# Designing a minibinder for a proteasome beta subunit

A tyrosine on one of the target's helices stands out at this site, where residues from both of the binder's contacting helices gather around it. The target is proteasome subunit beta from leotiomyceta, and the binder is a 70-residue miniprotein.

Target sequence: MEVLLGITGKDFVLIAASKAAMRGATILKTSDDKTRQLNKHTLTAFSGEAGDTIQFSEYIQANAQLYSMRNETDLSPKALANYVRGELASSLRSRKPYNVNLLLGGVDPITNKPSLFWLDYLAALAPVPYAAHGYAQYYCLSILDKHHQPDISLEEGIKLLVLCTDELKRRMPIDFKGMTVKAVTKDGVQVIPFDDDKIVKSA

Starting binder: SDEDIRDFIELLQDLVRRYERKMAAAEAAIDDDDDDDDDDAEDEAEYLAYLERLYQQILDKIPVLQAQLQ

Here is the predicted structure of the unmutated complex.
């Protein structure tokens, strides 16, 4: 059971994904990184059909990186979101569509404006202040709807993430084996330590 | 357990009411933004469509869960 979360604040996007790779009740892997950086200021996280998620995410990453090299400029987060939507739409017309859902987050390095996009395998796309994917989303959205504000700091965003993961641990009989947590700011993508023993908390 | 299912149904019912309010607010924001700013209008329409999609998913899940209590 995969968990994806995204939270925007004043000058950041926070993206979190569960590390465990599962087949039924069996944990196949406890260090699975379900994120890919598309360019310096844009990060995506994904969930869905095993194999599809890696194949699709590496495909879009390669194309985003090729664009940046060929044009000596990065696509904006919004342009990348629309590119990914286009690839999902093309996938629907193929013999076996990718079953991949995504959160895509980035920060414009000039304006310092954070953006988060929700995408699903049916090629729906929306700009969102926060979002989740998967069975767990209803618990997280209930918390985020109540507590989120657009001007929160990264530290406040991490506290909201802790609220969400604590609720999930209480409500769902699954072992997350920790979360991959990354923040996107004007300075790029950084890893946020975030597991049972190493949760970063603001003072 | 049946109690966990009932708790989840109650959460979803609260979300239905909340998302009705969120959709109304998002629709009102679109109506107020009649100055032909295409980027803002597109973003607002996409967000409203996202809320409508979530709303329908929540609505559809409730009767499935209620049937499990039979």
């Amino acid at each position: 059971m995969e968990v994806l979360l995204g939270i925007t604040g004043k000058d950041f996007v926070l993206i979190a994904a569960s590390k465990a790779a599962m087949r039924g009740a069996t944990i196949l892997k406890t260090s699975d990184d379900k994120t890919r950086q598309l360019n310096k200021h844009t990060l995506t996280a994904f969930s869905g059909e095993a194999g599809d998620t890696i194949q699709f995410s590496e495909y879009i990453q390669a194309n985003a990186q090729l664009y940046s090299m060929r044009n000596e400029t990065d696509l904006s987060p919004k342009a990348l979101a629309n590119y990914v939507r286009g690839e999902l739409a093309s996938s629907l017309r193929s013999r076996k569509p990718y079953n991949v859902n995504l959160l895509l987050g980035g920060v414009d390095p000039i304006t310092n404006k954070p953006s988060l996009f929700w995408l699903d395998y049916l090629a729906a796309l929306a700009p969102v202040p926060y979002a989740a994917h998967g069975y767990a989303q209803y618990y997280c959205l209930s918390i985020l709807d109540k507590h989120h504000q657009p001007d929160i700091s990264l530290e406040e965003g991490i506290k909201l993430l802790v609220l969400c993961t604590d609720e999930l641990k209480r409500r769902m009989p699954i072992d997350f084996k920790g979360m991959t947590v990354k923040a996107v700011t004007k300075d790029g993508v950084q890893v946020i330590p975030f597991d049972d023993d190493k949760i970063v908390k603001s003072a | 357990s049946d109690e966990d299912i009932r708790d989840f149904i109650e959460l979803l019912q609260d979300l239905v009411r909340r998302y009705e309010r969120k959709m109304a607010a998002a629709e009102a924001a679109i109506d107020d933004d009649d100055d032909d700013d295409d980027d803002d209008a597109e973003d607002e329409a996409e967000y409203l469509a996202y809320l409508e999609r979530l709303y329908q998913q929540i609505l559809d899940k409730i009767p499935v869960l209620q049937a499990q209590l039979q």

All structures and binding outcomes here are computed, not measured.

That tyrosine is the target's Tyr138, and Asp145 lies further along its helix. Nearby strands and loops carry Trp118 and the stretch from Ala126 to Tyr130. Residues numbered above 70 belong to the target, and the rest to the binder. Each round applies swaps to the reference, the best design so far, and is compared with it.

## Round 1: L15F/Y19F

On binder helix 1, Leu15 rests against the target's Tyr138 and Ser142, and Tyr19 against Asp145. Tighter or looser binding after L15F/Y19F?

Prediction: much looser. Phe15 meets Leu141 instead, Phe19 has no lasting partner, and Leu11 loses Tyr138. The bulkier ring at 15 may displace the helix, though either swap could be responsible.

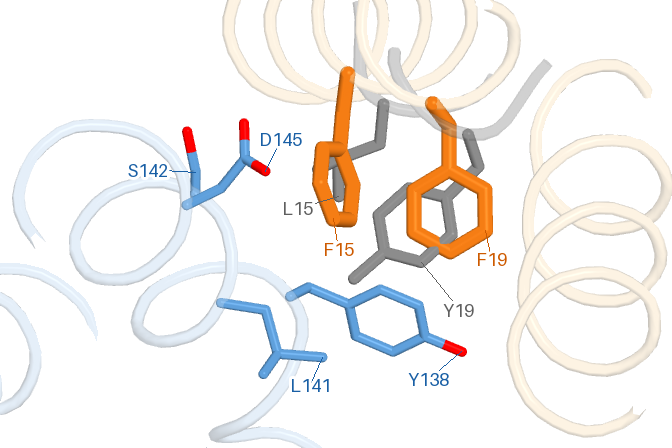
L15F/Y19F near Tyr138, Leu141, Ser142 and Asp145, with old side chains gray, new ones orange and target residues blue. Throughout, dashed lines are the polar contacts of just the one model drawn; only those that persist from model to model count as bonds in the text.

## Round 2: E46Q/I58M

On helix 2, Glu46 forms a salt bridge with the target's Arg85, and Ile58 leans on Tyr138. If you try E46Q/I58M, what do you anticipate?

Prediction: an improvement, so this becomes the reference. Gln46 gives up the bridge and lies against Ala126 and Pro127, while Met58 keeps Tyr138. A neutral amide may suit that nonpolar stretch, or flexible methionine may fit the ring better.

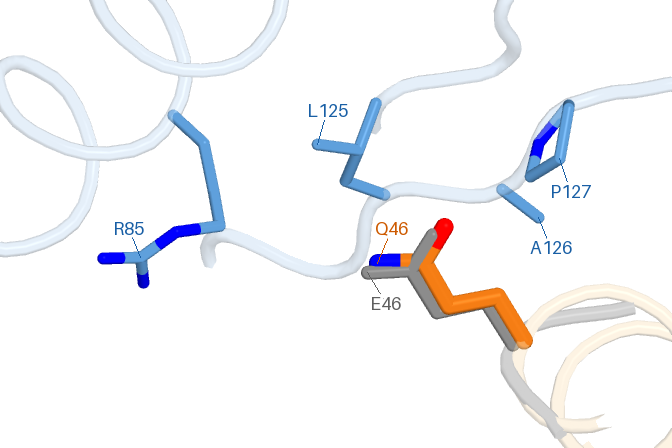
E46Q with target Arg85, Ala126 and Pro127.

## Round 3: F8V/D39E

Phe8 on helix 1 contacts Tyr138 and Tyr139, while Asp39 on helix 2 grazes Lys78. After F8V/D39E, how well does the binder bind?

Prediction: probably about as well as before, so the reference stays. Val8 only brushes Tyr139, and the longer Glu39 forms a salt bridge with Lys78. The loss and gain may cancel, or both may be minor.

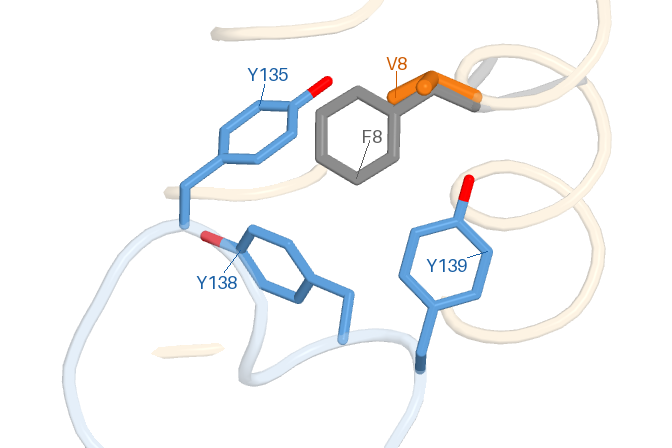
F8V with target Tyr138 and Tyr139.

## Round 4: R53Y/K61L

On helix 2, Arg53 lies on Trp118 and pairs with Asp120, while Lys61 touches Tyr138. Up, down or flat: binding after R53Y/K61L?

Prediction: flat. Tyr53 keeps Trp118 without the salt bridge, and Leu61 hardly reaches Tyr138. Neither positive charge seems essential.

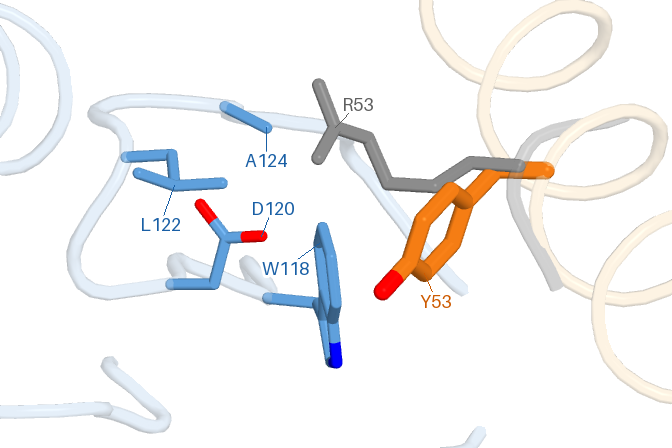
R53Y with target Trp118 and Asp120.

## Round 5: R18Y/Y19V

Arg18 on helix 1 forms a salt bridge with Asp145 and lies against the like-charged Lys146. Tyr19 now only skims Leu141 and Asp145. Does R18Y/Y19V weaken the interaction?

Prediction: yes, greatly. Tyr18 hydrogen-bonds to Asp145, Val19 makes no stable contact, and Lys22 loses its hydrogen bond to Tyr130. Disturbing Lys22 may be part of the cost.

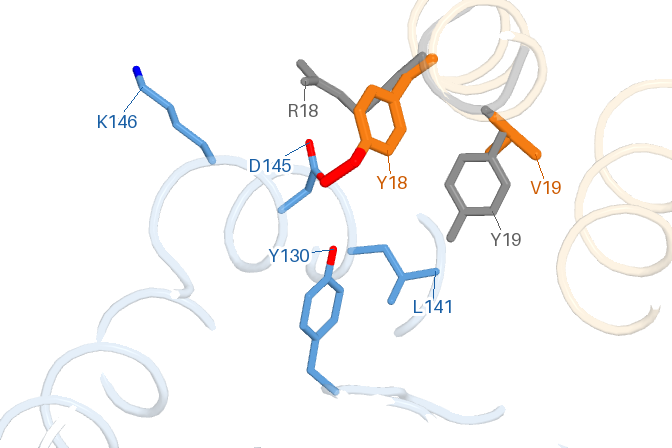
R18Y/Y19V with target Tyr130, Asp145 and Lys146.

## Round 6: L11I/Y50E

Leu11 on helix 1 sits against Tyr138 and Tyr139. Tyr50 on helix 2 covers Trp118, Ala126 and Val128. Does L11I/Y50E enhance binding?

Prediction: no, it sharply reduces binding. The model cannot place the binder reliably, so the new contacts are unknown. Putting a carboxylate on a hydrophobic patch is a plausible cause, although Ile11 may contribute.

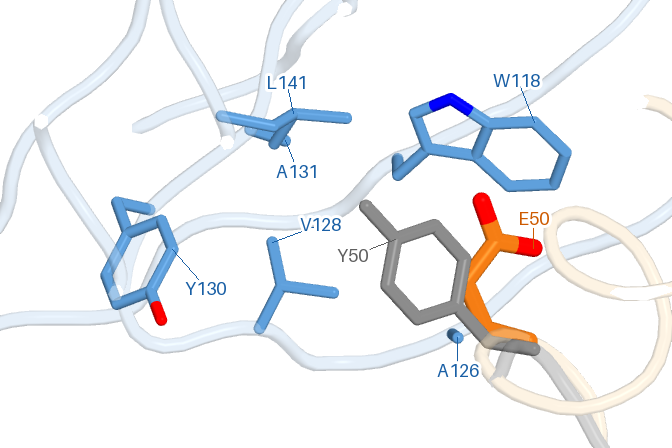
Y50E, overlaid on the earlier design's pose, with target Trp118, Ala126 and Val128.

## Round 7: L11H/D39N

Leu11 contacts Tyr138 and Tyr139, and Asp39 is just within reach of Lys78. Tighter or looser after L11H/D39N?

Prediction: neither, really. His11 keeps Tyr139 and hydrogen-bonds to the Tyr138 backbone, while Asn39 stays marginal. Tyr19 and Gln57 gain hydrogen bonds to Asp145 and Gln137, respectively. These polar contacts may offset the lost leucine packing.

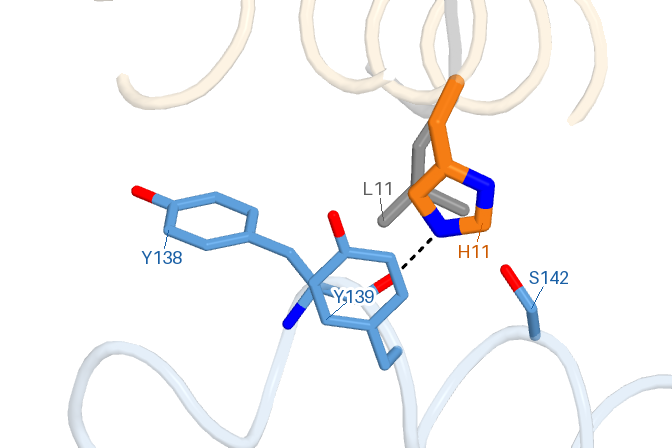
L11H with target Tyr138 and Tyr139.

## Round 8: K22G/K61P

Lys22 on helix 1 hydrogen-bonds to Tyr130 and forms a salt bridge with Asp145. Lys61 rests on Tyr138. What would you expect from K22G/K61P?

Prediction: a steep decline. Gly22 loses both partners, Pro61 scarcely meets Tyr138, and Leu15 leaves Ser142, though Leu54 gains Leu141. Glycine and proline both tend to destabilize helices, which may compound the loss of Lys22's bonds.

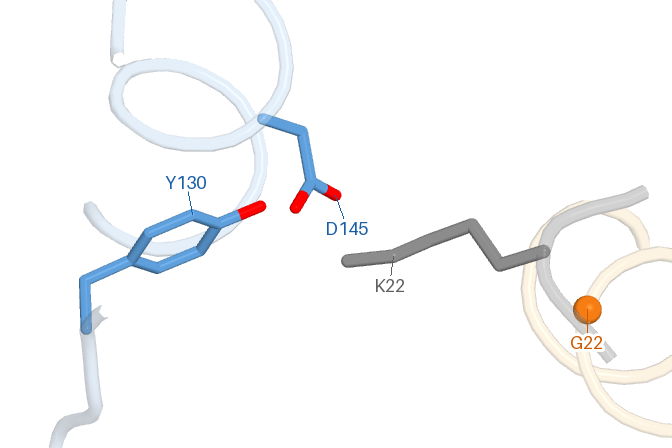
K22G with target Tyr130 and Asp145.

## Round 9: R18Q/K22A

Arg18 and Lys22 both pair with the target's Asp145, and Lys22 also reaches Tyr130. How well does the binder bind after R18Q/K22A?

Prediction: probably less well than before. Gln18 still touches Asp145, but Ala22 has no steady partner. New hydrogen bonds from Tyr19 and Gln57 apparently cannot make up for leaving Asp145 without a positive partner.

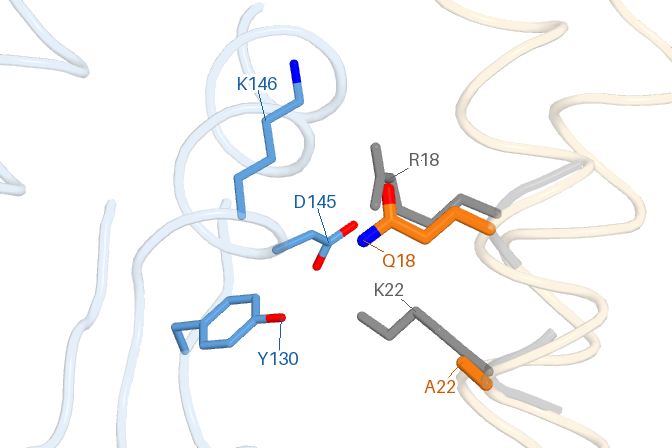
R18Q/K22A with target Tyr130, Asp145 and Lys146.

## Round 10: Y19D/Y50F

Tyr19 grazes Leu141 and Asp145, while Tyr50 lies across Trp118, Ala126 and Val128. Is binding up, down or flat after Y19D/Y50F?

Prediction: far down. Phe50 keeps the same partners, Asp19 holds none, and Arg18 moves off Lys146. The contacts leave the size of the drop unexplained. The missing hydroxyl at 50 or the added acid near Asp145 could matter.

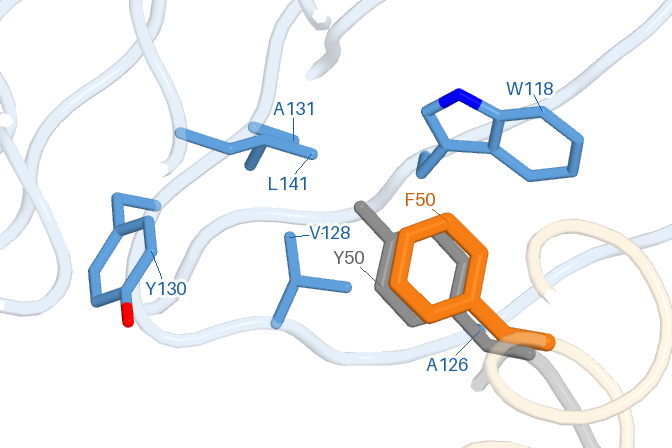
Y50F with target Trp118, Ala126 and Val128.

## Round 11: L54K/K61E

On helix 2, Leu54 lightly touches Gln137 and Leu141, and Lys61 contacts Tyr138. Does L54K/K61E weaken the interaction?

Prediction: no, it is essentially unaffected. Lys54 stretches along Trp118 and hydrogen-bonds to Gln137, while Glu61 lets go of the target. As in round 4, Lys61 looks replaceable, though gains at 54 could mask a cost.

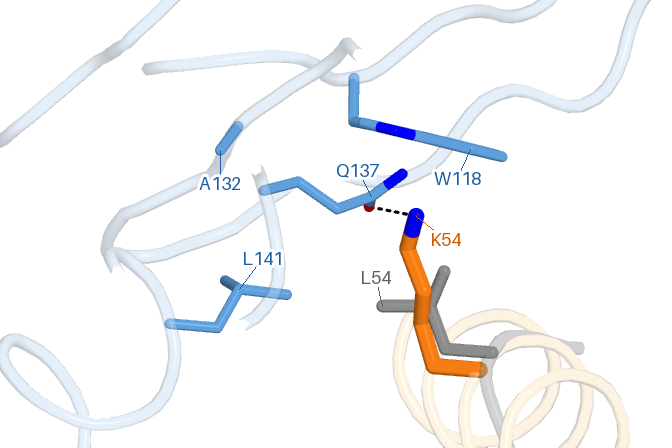
L54K with target Trp118, Gln137 and Leu141.

## Round 12: F8M/Q46N

Phe8 meets Tyr138 and Tyr139, and Gln46 meets Ala126 and Pro127. Does F8M/Q46N enhance binding?

Prediction: no, binding is about the same. Met8 retains only Tyr139, and the shorter Asn46 only Ala126. Together with round 3, this suggests that position 8 does not need a ring.

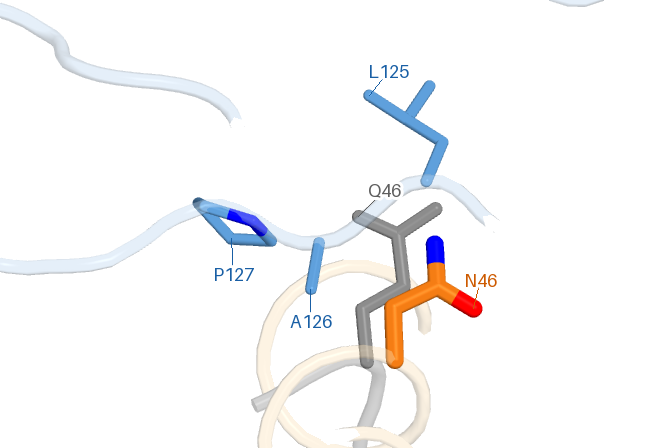
Q46N with target Ala126 and Pro127.

## Round 13: L12R/L54H

Leu12 on helix 1 presses against Tyr138, while Leu54 skims Gln137 and Leu141. Tighter or looser with L12R/L54H?

Prediction: much looser. His54 reaches Trp118, but Arg12 hardly meets Tyr138, Phe8 loses that ring, and Arg18 leaves Lys146. A charge at 12 may break up the hydrophobic cluster around Tyr138, though His54 could share the blame.

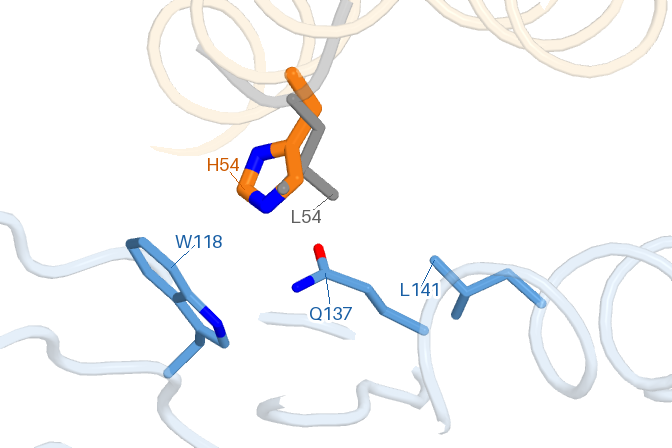
L54H with target Trp118, Gln137 and Leu141.

## Round 14: L15Y/Q57L

Leu15 sits against Tyr138 and Ser142, and Gln57 on helix 2 brushes Tyr138. What do you anticipate from L15Y/Q57L?

Prediction: a decline. Tyr15 contacts Tyr138 and Leu141 and hydrogen-bonds to the backbone of Gln137, Tyr138 and Ser142, while Leu57 stays peripheral. Arg18 trades Lys146 for Ser142. As in round 1, a ring at 15 may be too bulky, even with added hydrogen bonds.

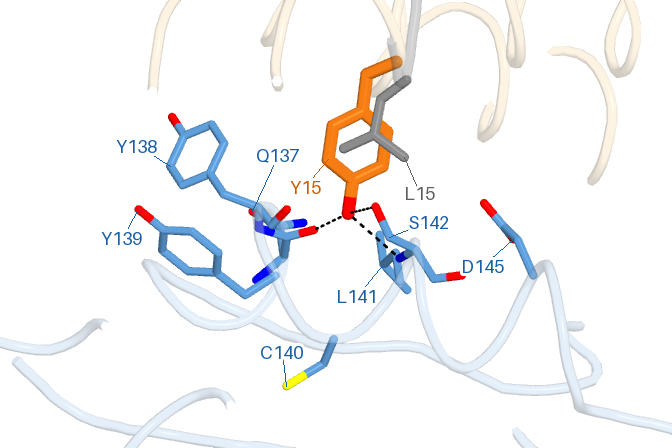
L15Y with target Gln137, Tyr138, Leu141 and Ser142.

## Round 15: Y19F/Q46I

Tyr19 is at the fringe of Leu141 and Asp145, and Gln46 lies on Ala126 and Pro127. After Y19F/Q46I, how well does the binder bind?

Prediction: probably less well. Phe19 has no stable contact, and Ile46 keeps the same neighbors as glutamine. Each swap removes a polar group, but the contacts offer no clear explanation.

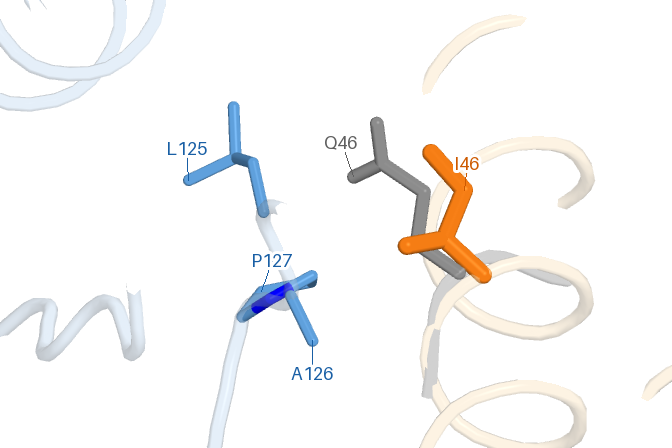
Q46I with target Ala126 and Pro127.

## Round 16: R18S/Y19D

Arg18 pairs with Asp145 and touches Lys146, while Tyr19 grazes Leu141 and Asp145. Up, down or flat after R18S/Y19D?

Prediction: flat. Ser18 hydrogen-bonds to Asp145, and Asp19 has no lasting partner. Leu11 gains Ser142 and Leu15 gains Leu141, while Arg53 loses Trp118. With Lys22 present, Arg18 seems replaceable. Asp19 is tolerated here, which casts suspicion on Y50F in round 10 without proving its role.

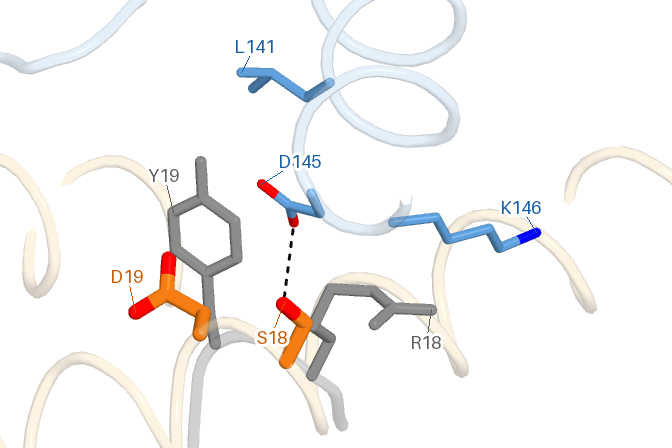
R18S/Y19D with target Leu141, Asp145 and Lys146.

## Round 17: L54I/L59Q

On helix 2, Leu54 just reaches Gln137 and Leu141, and Leu59 makes no regular contact with the target. Does L54I/L59Q weaken the interaction?

Prediction: no, it tightens, and this becomes the reference. Ile54 lightly touches Trp118, Gln137, Tyr138 and Leu141, Gln59 stays clear of the target, and Gln57 gains a hydrogen bond to Tyr138. Isoleucine's branching may fit this junction better, but an indirect effect of Gln59 is also possible.

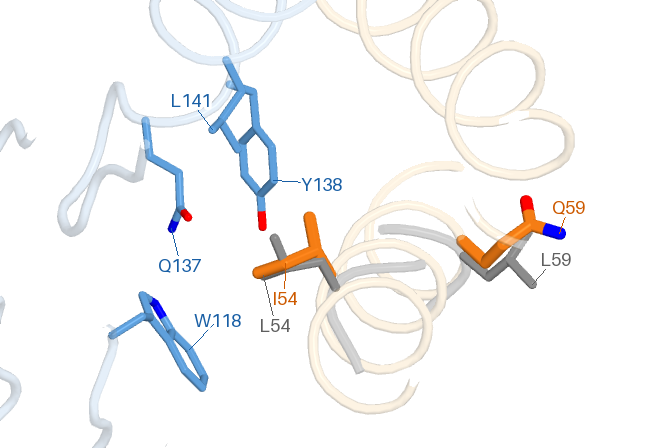
L54I/L59Q with target Trp118, Gln137, Tyr138 and Leu141.

## Round 18: L12N/Q46K

Leu12 lies against Tyr138, and Gln46 against Ala126 and Pro127. Does L12N/Q46K enhance binding?

Prediction: no, it greatly reduces binding. Both new residues keep those neighbors, but Gln57 switches from Tyr138 to Gln137, Lys61 leaves Tyr138, and the binder's Asp7 loses a salt bridge with Arg171. As in round 13, a polar residue at 12 may unsettle the packing around Tyr138. Lys46 may also be unwelcome near Arg85.

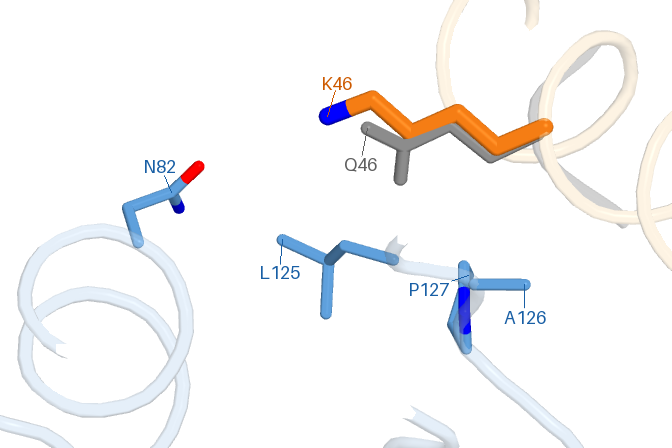
Q46K with target Asn82, Ala126 and Pro127.

## What this target wants

The best design comes from round 17 and carries E46Q/L54I/I58M/L59Q. It is predicted to bind far better than the start, with a confidently modelled interface.

Final binder: SDEDIRDFIELLQDLVRRYERKMAAAEAAIDDDDDDDDDDAEDEAQYLAYLERIYQQMQDKIPVLQAQLQ

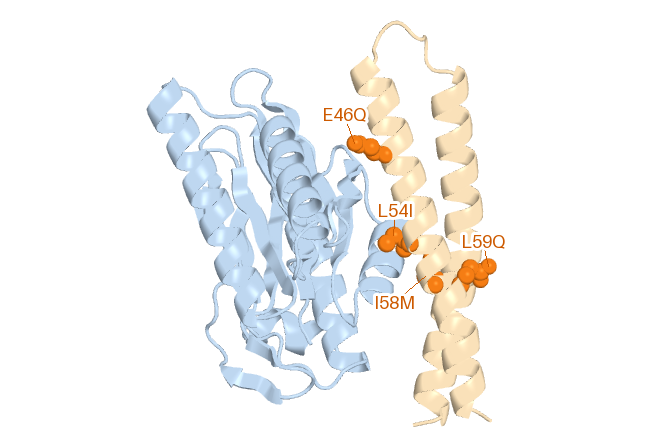
The final complex, with the target pale blue, the binder pale orange and side chains that differ from the start as orange spheres.

Because swaps come in pairs, preferences at single positions are inferences. Around the target's Tyr138, the predictions favor aliphatic side chains: binder Leu12 and Leu15, supported by Leu11, Ile54 and Met58. They disfavor polar residues at 12 and aromatic rings at 15.

At the target's Asp145 and Tyr130, they favor keeping Lys22, whose charged tip serves both. On the Trp118, Ala126 and Val128 patch, they favor Tyr50, since designs with glutamate or even phenylalanine there fare far worse. Beside Ala126 and Pro127, they favor a neutral amide at 46 over isoleucine or lysine.

Binder positions 8, 39, 53 and 61 look more forgiving, though helix-breaking residues are best avoided. Positions 18 and 19 tolerate the small polar pair Ser18/Asp19, whereas every design with a hydrophobic replacement at 19 is predicted to bind less well.